Binding a Bacteroidota toxin with a minibinder

The target was a toxin from Bacteroidota, and the sequence used may represent a single domain of it. Its binding site combined a helical face with a neighbouring strand.

Target sequence: MVSYKFTKEAILDLSEIWNYTIETWSEKQADKYYGLIINECNLLAKSPELGRSYFEVYPGLFGQKIAKHIIFYRRLDHSTIEIARILHEIRDLNNELNPTKQ

Starting minibinder, 92 residues: QDKEDDRPRFVRIEFDKDPFGRRLILAFLLYARDLGDTTIYIESTDNGYDIYFPYEAFIELLKDLKREAKEDKEDKQLLRELIKALKKFKKR

Predicted complex (target, then binder):
Amino acid sequence: MVSYKFTKEAILDLSEIWNYTIETWSEKQADKYYGLIINECNLLAKSPELGRSYFEVYPGLFGQKIAKHIIFYRRLDHSTIEIARILHEIRDLNNELNPTKQ
Amino acid sequence: QDKEDDRPRFVRIEFDKDPFGRRLILAFLLYARDLGDTTIYIESTDNGYDIYFPYEAFIELLKDLKREAKEDKEDKQLLRELIKALKKFKKR
């Protein structure tokens, strides 16, 4: 059985996505978008090889695009991944992927 | 020897795949984040999701709910905060 966890930063990212979508879109659209993100996290936990390498940003970092965001994650062991960040592909990459991100 | 005696204990909380269950995941994540170095593991199942919430953090949640239950009209303030977090998914 495979599992995943979120960093504290990724939890905040997810909360900000929810707040933005619920304020900007309908509740139905916000639910659908949140569900897409969670389902992709589930898929990545089962198939972590699906993401692209972002090793140039941080060693061992992978990223998977879903809609307008990229789910950044690392493998912790054979059965667990850690979701490091969930960043908007255009707006957030200039500011949020800094070298001090663990 | 193995580490069963000093292993972190977890409470397993089951959620359905429906949108309400998914929103509860975020509410628990936010609560755990506010507690500090608390980690939740999420496991997808055929029927939904299992969340493994650390036992010590769950005990803190219960203590917070018990404390609030002894207060006046706010006897379930922590539960209300969890519900408020969930309502962020329904309306703002």

At the outset, the binder's first helix laid L26, L29 and L30 against a largely hydrophobic target surface that included F6, I11, L14, W18 and Y34, while binder R23 reached the acidic target residues E27 and D31. The binder's second strand paired with the target's strand through a backbone hydrogen bond from binder I42 to target Y4.

All structures here were computed, and the changes in binding are predictions that no experiment has tested. Each candidate was made by mutating the best design so far and was then compared with it.

1. P19R made the modelled interaction stronger and was kept. The proline, in a binder loop, had only grazed target D31, whereas arginine packed against it. A long, positively charged side chain probably suited this acidic edge of the site.

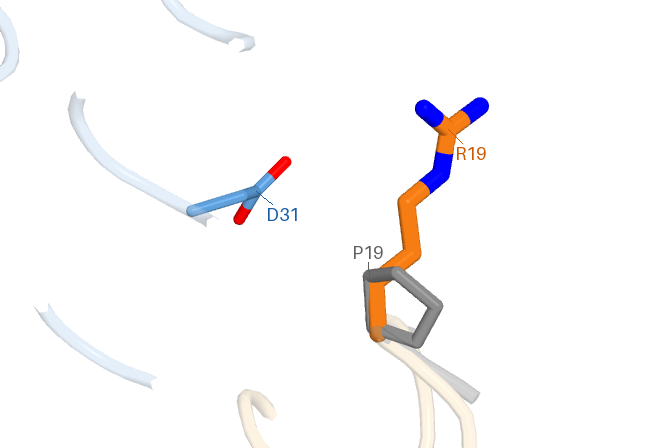
Binder mutation P19R beside target D31, with the old side chain in gray, the new one in orange and the target in blue. Here and below, any dashes link polar atoms that lie close in one sampled model; some don't hold up in repeat predictions, and the text doesn't count them.

2. With Y41R, the modelled interface deteriorated sharply, and the tyrosine stayed. On the binder's second strand, it had rested against target K5 and T80. The mutant could not be placed reliably on the target, so any explanation is an inference: arginine removed a flat packing surface and may have been repelled by the lysine.

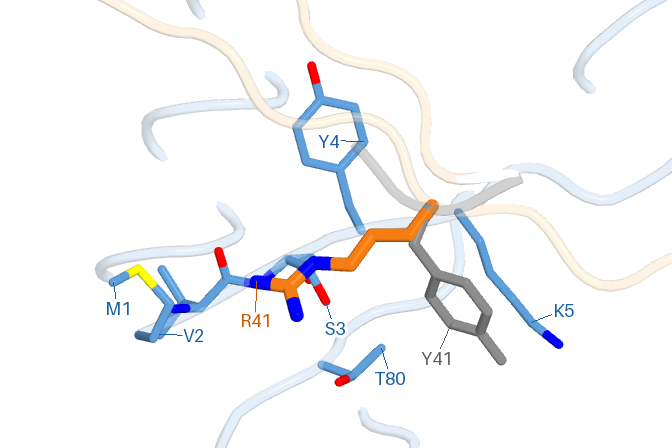
Y41R laid onto the earlier design's pose, near target S3, Y4, K5 and T80.

3. L29F left the modelled interaction much weaker and was discarded. Leucine in the binder's first helix had packed against target F6 and I11, and with phenylalanine no dependable binding arrangement emerged. The side chain was still hydrophobic, which suggested a problem of size or shape.

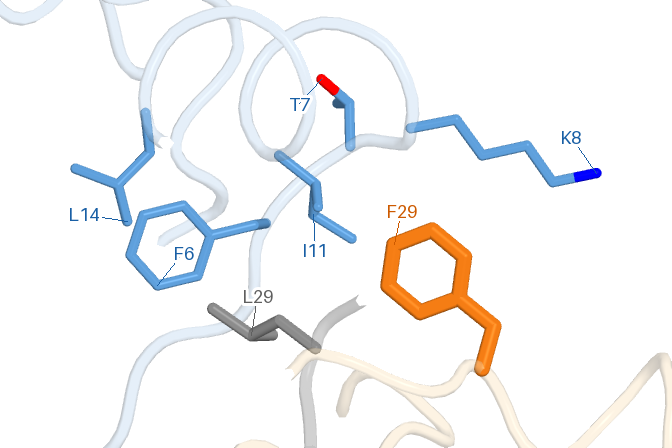
L29F superimposed on the earlier pose, with target F6, I11 and L14 among the residues shown.

4. L29W also caused a large deterioration of the modelled interface, so leucine remained. Tryptophan put a still larger ring at the position facing target F6 and I11, and again the complex was uncertain. Together, these two candidates implied a space that accepted a compact, branched side chain more readily than a rigid aromatic one.

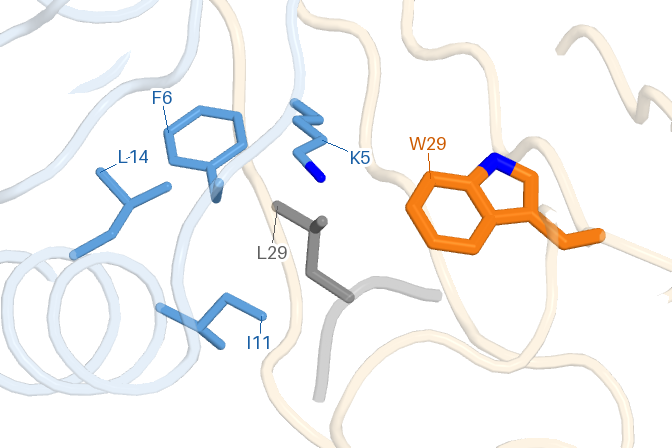
L29W laid onto the earlier pose beside target K5, F6, I11 and L14.

5. The modelled interaction got weaker with S44Q, which was not kept. Serine on the binder's second strand had packed against target N42. Glutamine preserved that contact and added a hydrogen bond to the same residue, so the contacts did not explain the loss. In general, a new hydrogen bond need not repay the cost of ordering a flexible side chain and stripping away its water.

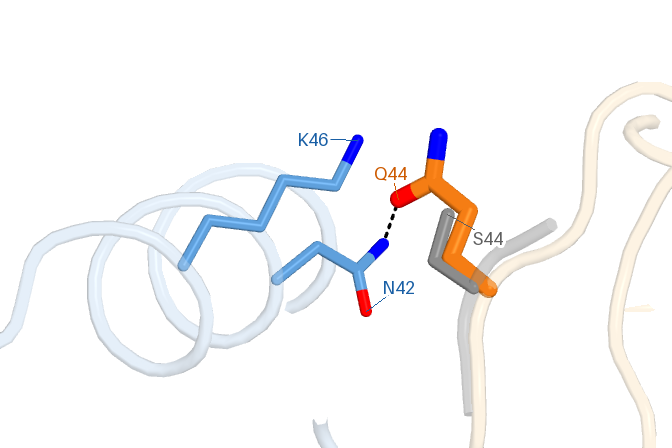
S44Q with target N42 and K46.

6. I42R weakened the modelled interaction greatly and was dropped. Isoleucine had joined the binder's second strand to the backbone of target Y4 while its side chain lay against target Y4 and F6. The arginine variant had no trustworthy placement, plausibly because a long, charged group fitted poorly against these aromatic residues.

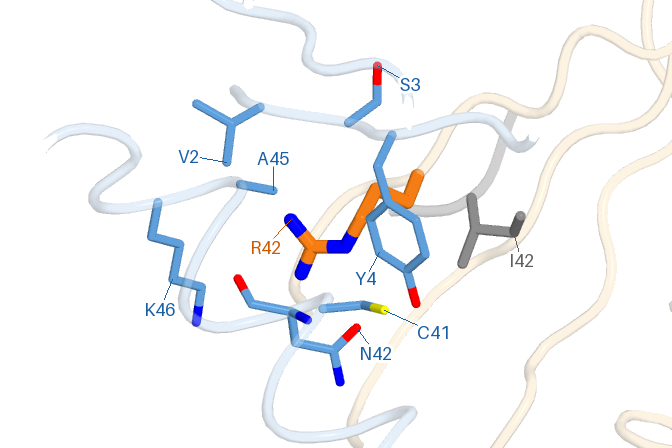
I42R overlaid on the earlier pose, with nearby target residues including V2, Y4, N42 and K46.

7. D6K improved the modelled interface and was carried forward. Neither the aspartate nor the lysine at this binder loop position touched the target consistently in this comparison. Reversing the charge may have altered longer-range electrostatics or the loop's shape, but no direct contact accounted for the gain.

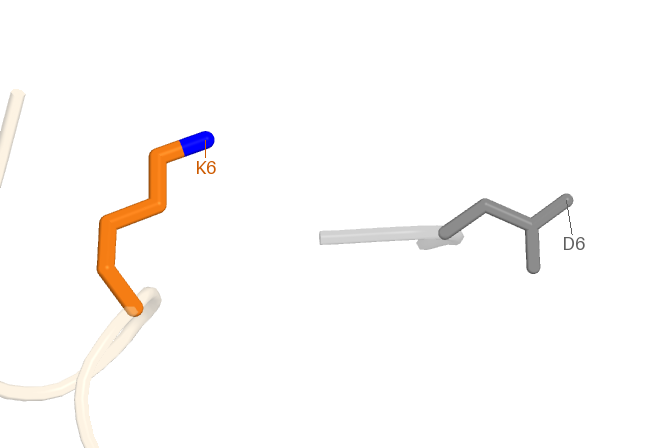
D6K with the old binder laid onto the new pose and no target residue close enough to draw.

8. L26R made the modelled interaction far weaker and was rejected. From the binder's first helix, leucine had nestled among target L14, S15, W18 and Y34. Arginine merely brushed target W18, and the binder shifted. Binder R22 gained a salt bridge to target D31 as binder R19 lost its own; R22 also lost its backbone hydrogen bond to target Y34, and binder R23 stopped packing on target W18. The mostly nonpolar pocket apparently could not accommodate the charged side chain.

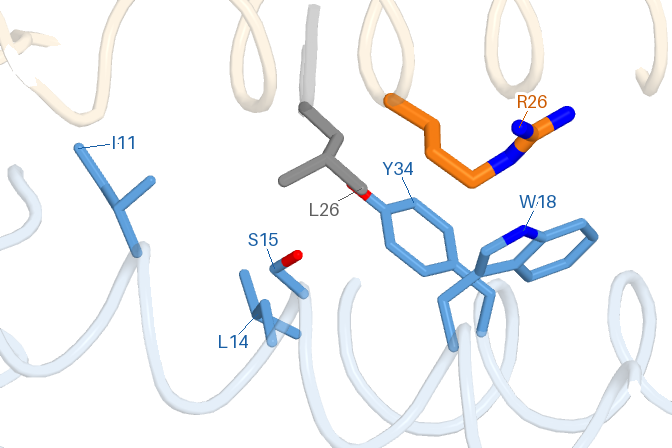
L26R among target I11, L14, S15, W18 and Y34.

9. With R7F the modelled interaction got stronger, and this candidate became the best design so far. Arginine in this binder loop had made no lasting contact with the target, and phenylalanine only skimmed target S3. So faint a contact left the improvement largely unexplained.

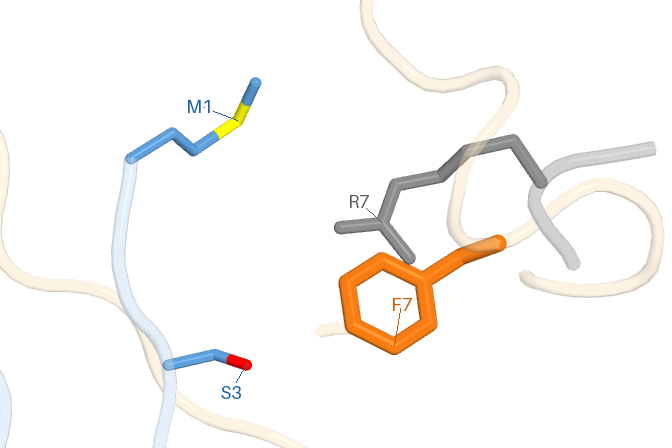
R7F near target M1 and S3.

10. The modelled interface deteriorated severely with R23I, so arginine was retained. In the binder's first helix, it had packed against target W18 and E27 and formed salt bridges with target E27 and D31. Isoleucine kept only the W18 contact. Binder R22 again replaced binder R19 as a partner for target D31, and binder L26 lost its packing on target Y34. Hydrophobic contact alone seemed a poor substitute for arginine's reach and charge.

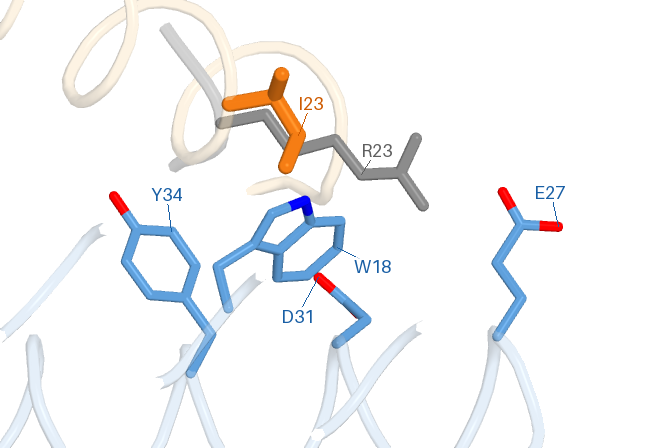
R23I facing target W18, E27, D31 and Y34.

11. Y41F left the modelled interaction essentially unchanged and was not adopted at this step. Phenylalanine lay against target K5 and T80 as tyrosine had, while binder K3 and F7 picked up contacts with target M1. Set beside Y41R, this suggested that the ring mattered and its hydroxyl was dispensable.

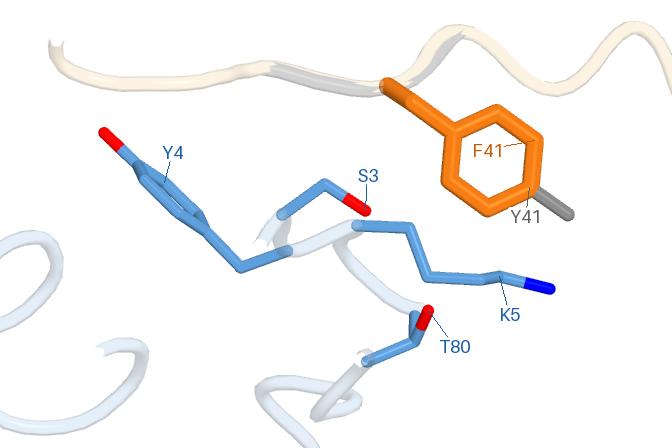
Y41F alongside target S3, Y4, K5 and T80.

12. I25T gave a much weaker modelled interaction and was set aside. Isoleucine in the binder's first helix had packed against target I38, and the threonine variant found no convincing position on the target. Threonine is also branched but is smaller and polar, so it probably supported this hydrophobic contact poorly.

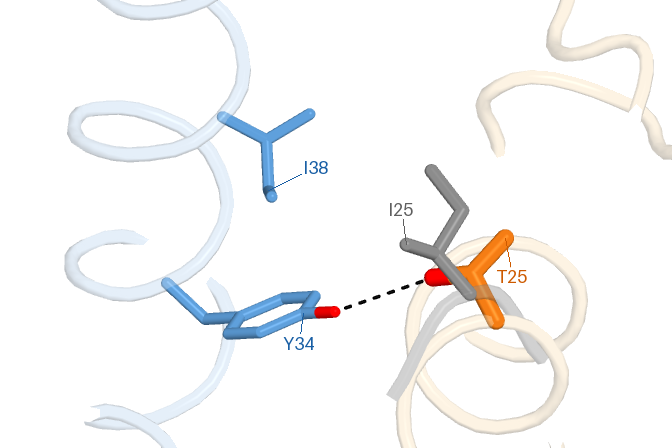
I25T next to target Y34 and I38.

13. I42L, E43G and S44E, made together on the binder's second strand, caused the modelled interface to deteriorate greatly, and none was kept. The backbone hydrogen bond from binder position 42 moved from target Y4 to V2, and leucine packed on target V2, Y4 and N42 but not F6. Glycine gave up the glutamate's contact with target M1, while binder E44 left target N42 for a salt bridge with target K46. Elsewhere, binder R33 lost target I11 and L12, and target D31 traded binder R19 for R22. The strand pairing appeared to have slipped, although no single mutation could be blamed.

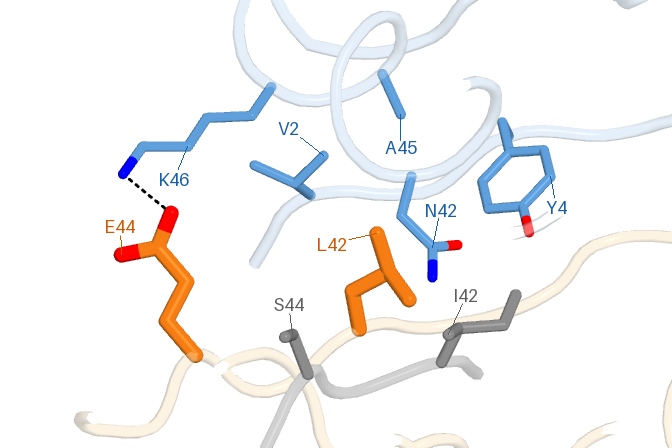
I42L and S44E with target V2, Y4, N42, A45 and K46, the old binder laid onto the new pose.

14. After E43D the modelled interface was about the same, and glutamate stayed. The longer side chain had packed against target M1, whereas aspartate only lightly touched target M1 and V2. Binder K3 and F7 gained contacts with target M1, and binder S44 hydrogen-bonded to target N42. Either these changes offset one another or side-chain length mattered little at this strand position.

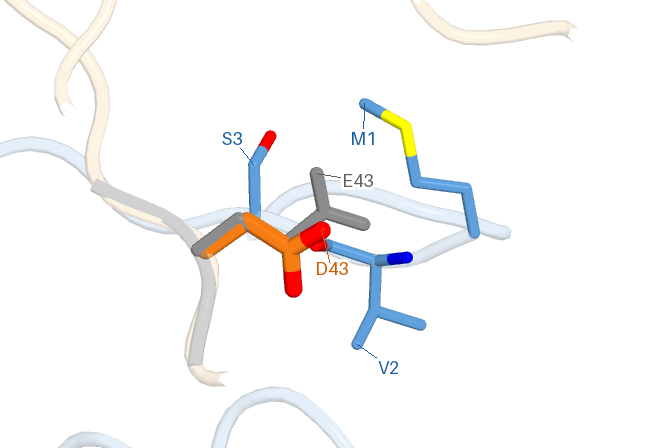
E43D beside target M1, V2 and S3.

15. The combination of R22I, Y41F and E81A strengthened the modelled interaction, and all three were carried forward. In the binder's first helix, I22 preserved arginine's packing and backbone hydrogen bond with target Y34 and added packing on target I38. Binder F41 still lay against target K5 and T80, and position 81, in the binder's third helix, had no persistent target contact before or after. Binder D37 gained a salt bridge with target K8, while binder R19 lost target D31 and binder Y49 lost target I38. A better hydrophobic match at position 22 was a plausible cause, since Y41F alone had been neutral, but R22I was never tested separately.

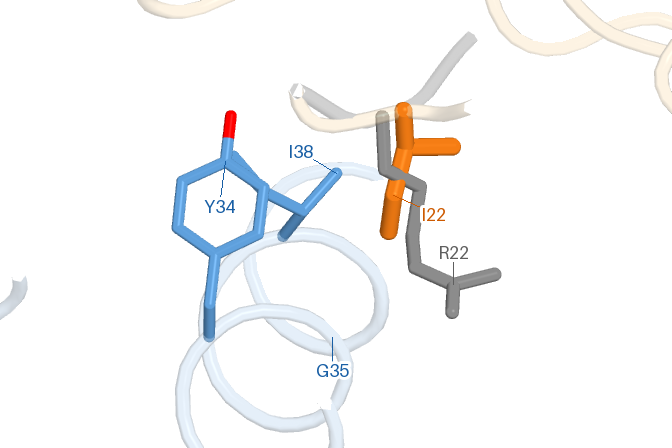
R22I with target Y34, G35 and I38.

16. L26R, repeated in this new background, again made the modelled interaction far weaker and was discarded. Arginine packed against target W18 and Y34 but lacked leucine's contacts with target L14 and S15 and its backbone hydrogen bond to Y34. Binder R19 regained target D31 and touched target K28, while binder K6 lost hydrogen bonds it had by then formed with target S3 and S79. Reaching the aromatic rings apparently did not make up for leaving the rest of the pocket unfilled.

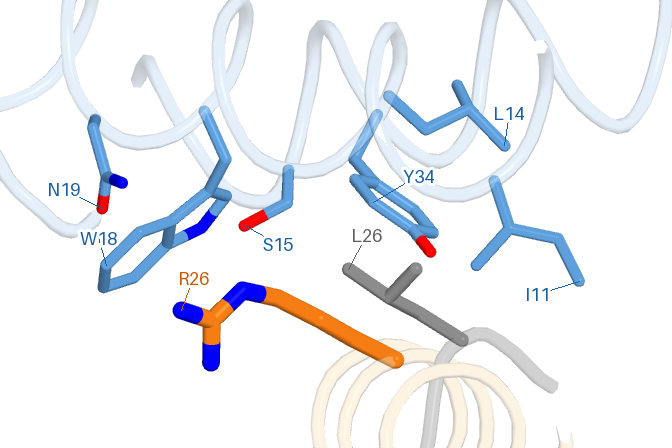
L26R surrounded by target I11, L14, S15, W18, N19 and Y34.

17. I42K brought a steep deterioration of the modelled interface, and isoleucine was retained. Where isoleucine had packed on target Y4 and F6, lysine yielded no reliable complex. As with I42R, the likely difficulty was a flexible, charged side chain at a position suited to nonpolar packing.

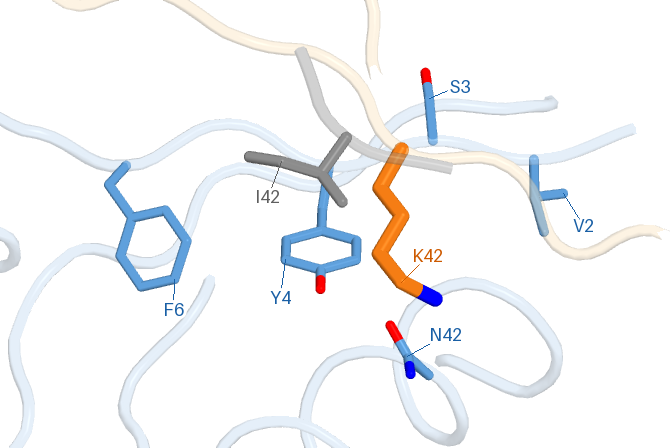
I42K laid onto the earlier pose near target V2, S3, Y4, F6 and N42.

18. The modelled interaction became much weaker with R23L, which was not kept. Leucine could not supply arginine's salt bridges to target E27 and D31, and the variant's placement was too uncertain to tell whether packing on target W18 survived. Like R23I, it pointed to a need for positive charge here.

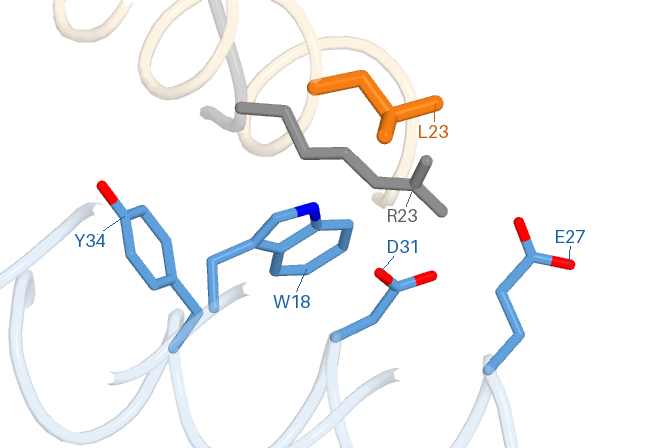
R23L with target W18, E27, D31 and Y34.

The best design overall was candidate 15, which carried D6K, R7F, P19R, R22I, Y41F and E81A. Its modelled interaction was far stronger than that of the starting design, and its interface was predicted with confidence.

Final sequence: QDKEDKFPRFVRIEFDKDRFGIRLILAFLLYARDLGDTTIFIESTDNGYDIYFPYEAFIELLKDLKREAKEDKEDKQLLRALIKALKKFKKR

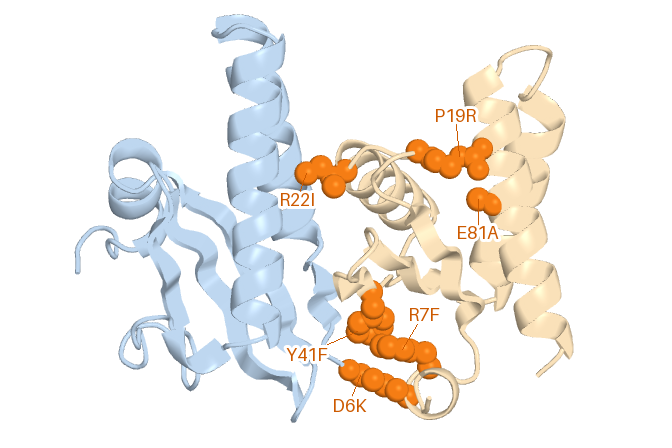
The whole final complex, with the target in pale blue, the binder in pale orange and the side chains that differ from the start as orange spheres.

Against this target, the predictions favored a binder helix with aliphatic side chains: I25 toward target I38, L26 among target L14, W18 and Y34, and L29 against target F6 and I11. Isoleucine at binder position 22 fitted this pattern, although its own contribution was not isolated. Beside that hydrophobic patch, they favored arginine at binder position 23, which could both pack on target W18 and pair with target E27 and D31. On the binder's strand, they favored tyrosine or phenylalanine at position 41, isoleucine at 42 paired with target Y4, and serine over glutamine at 44.

The predicted gains from single mutations came in the binder's loops, with K6, F7 and R19, for reasons the contacts only partly revealed. The binder changes to avoid, according to the models, were positive charge at positions 26, 41 or 42, a small polar residue at 25, a bulky ring at 29, and a purely hydrophobic replacement for R23.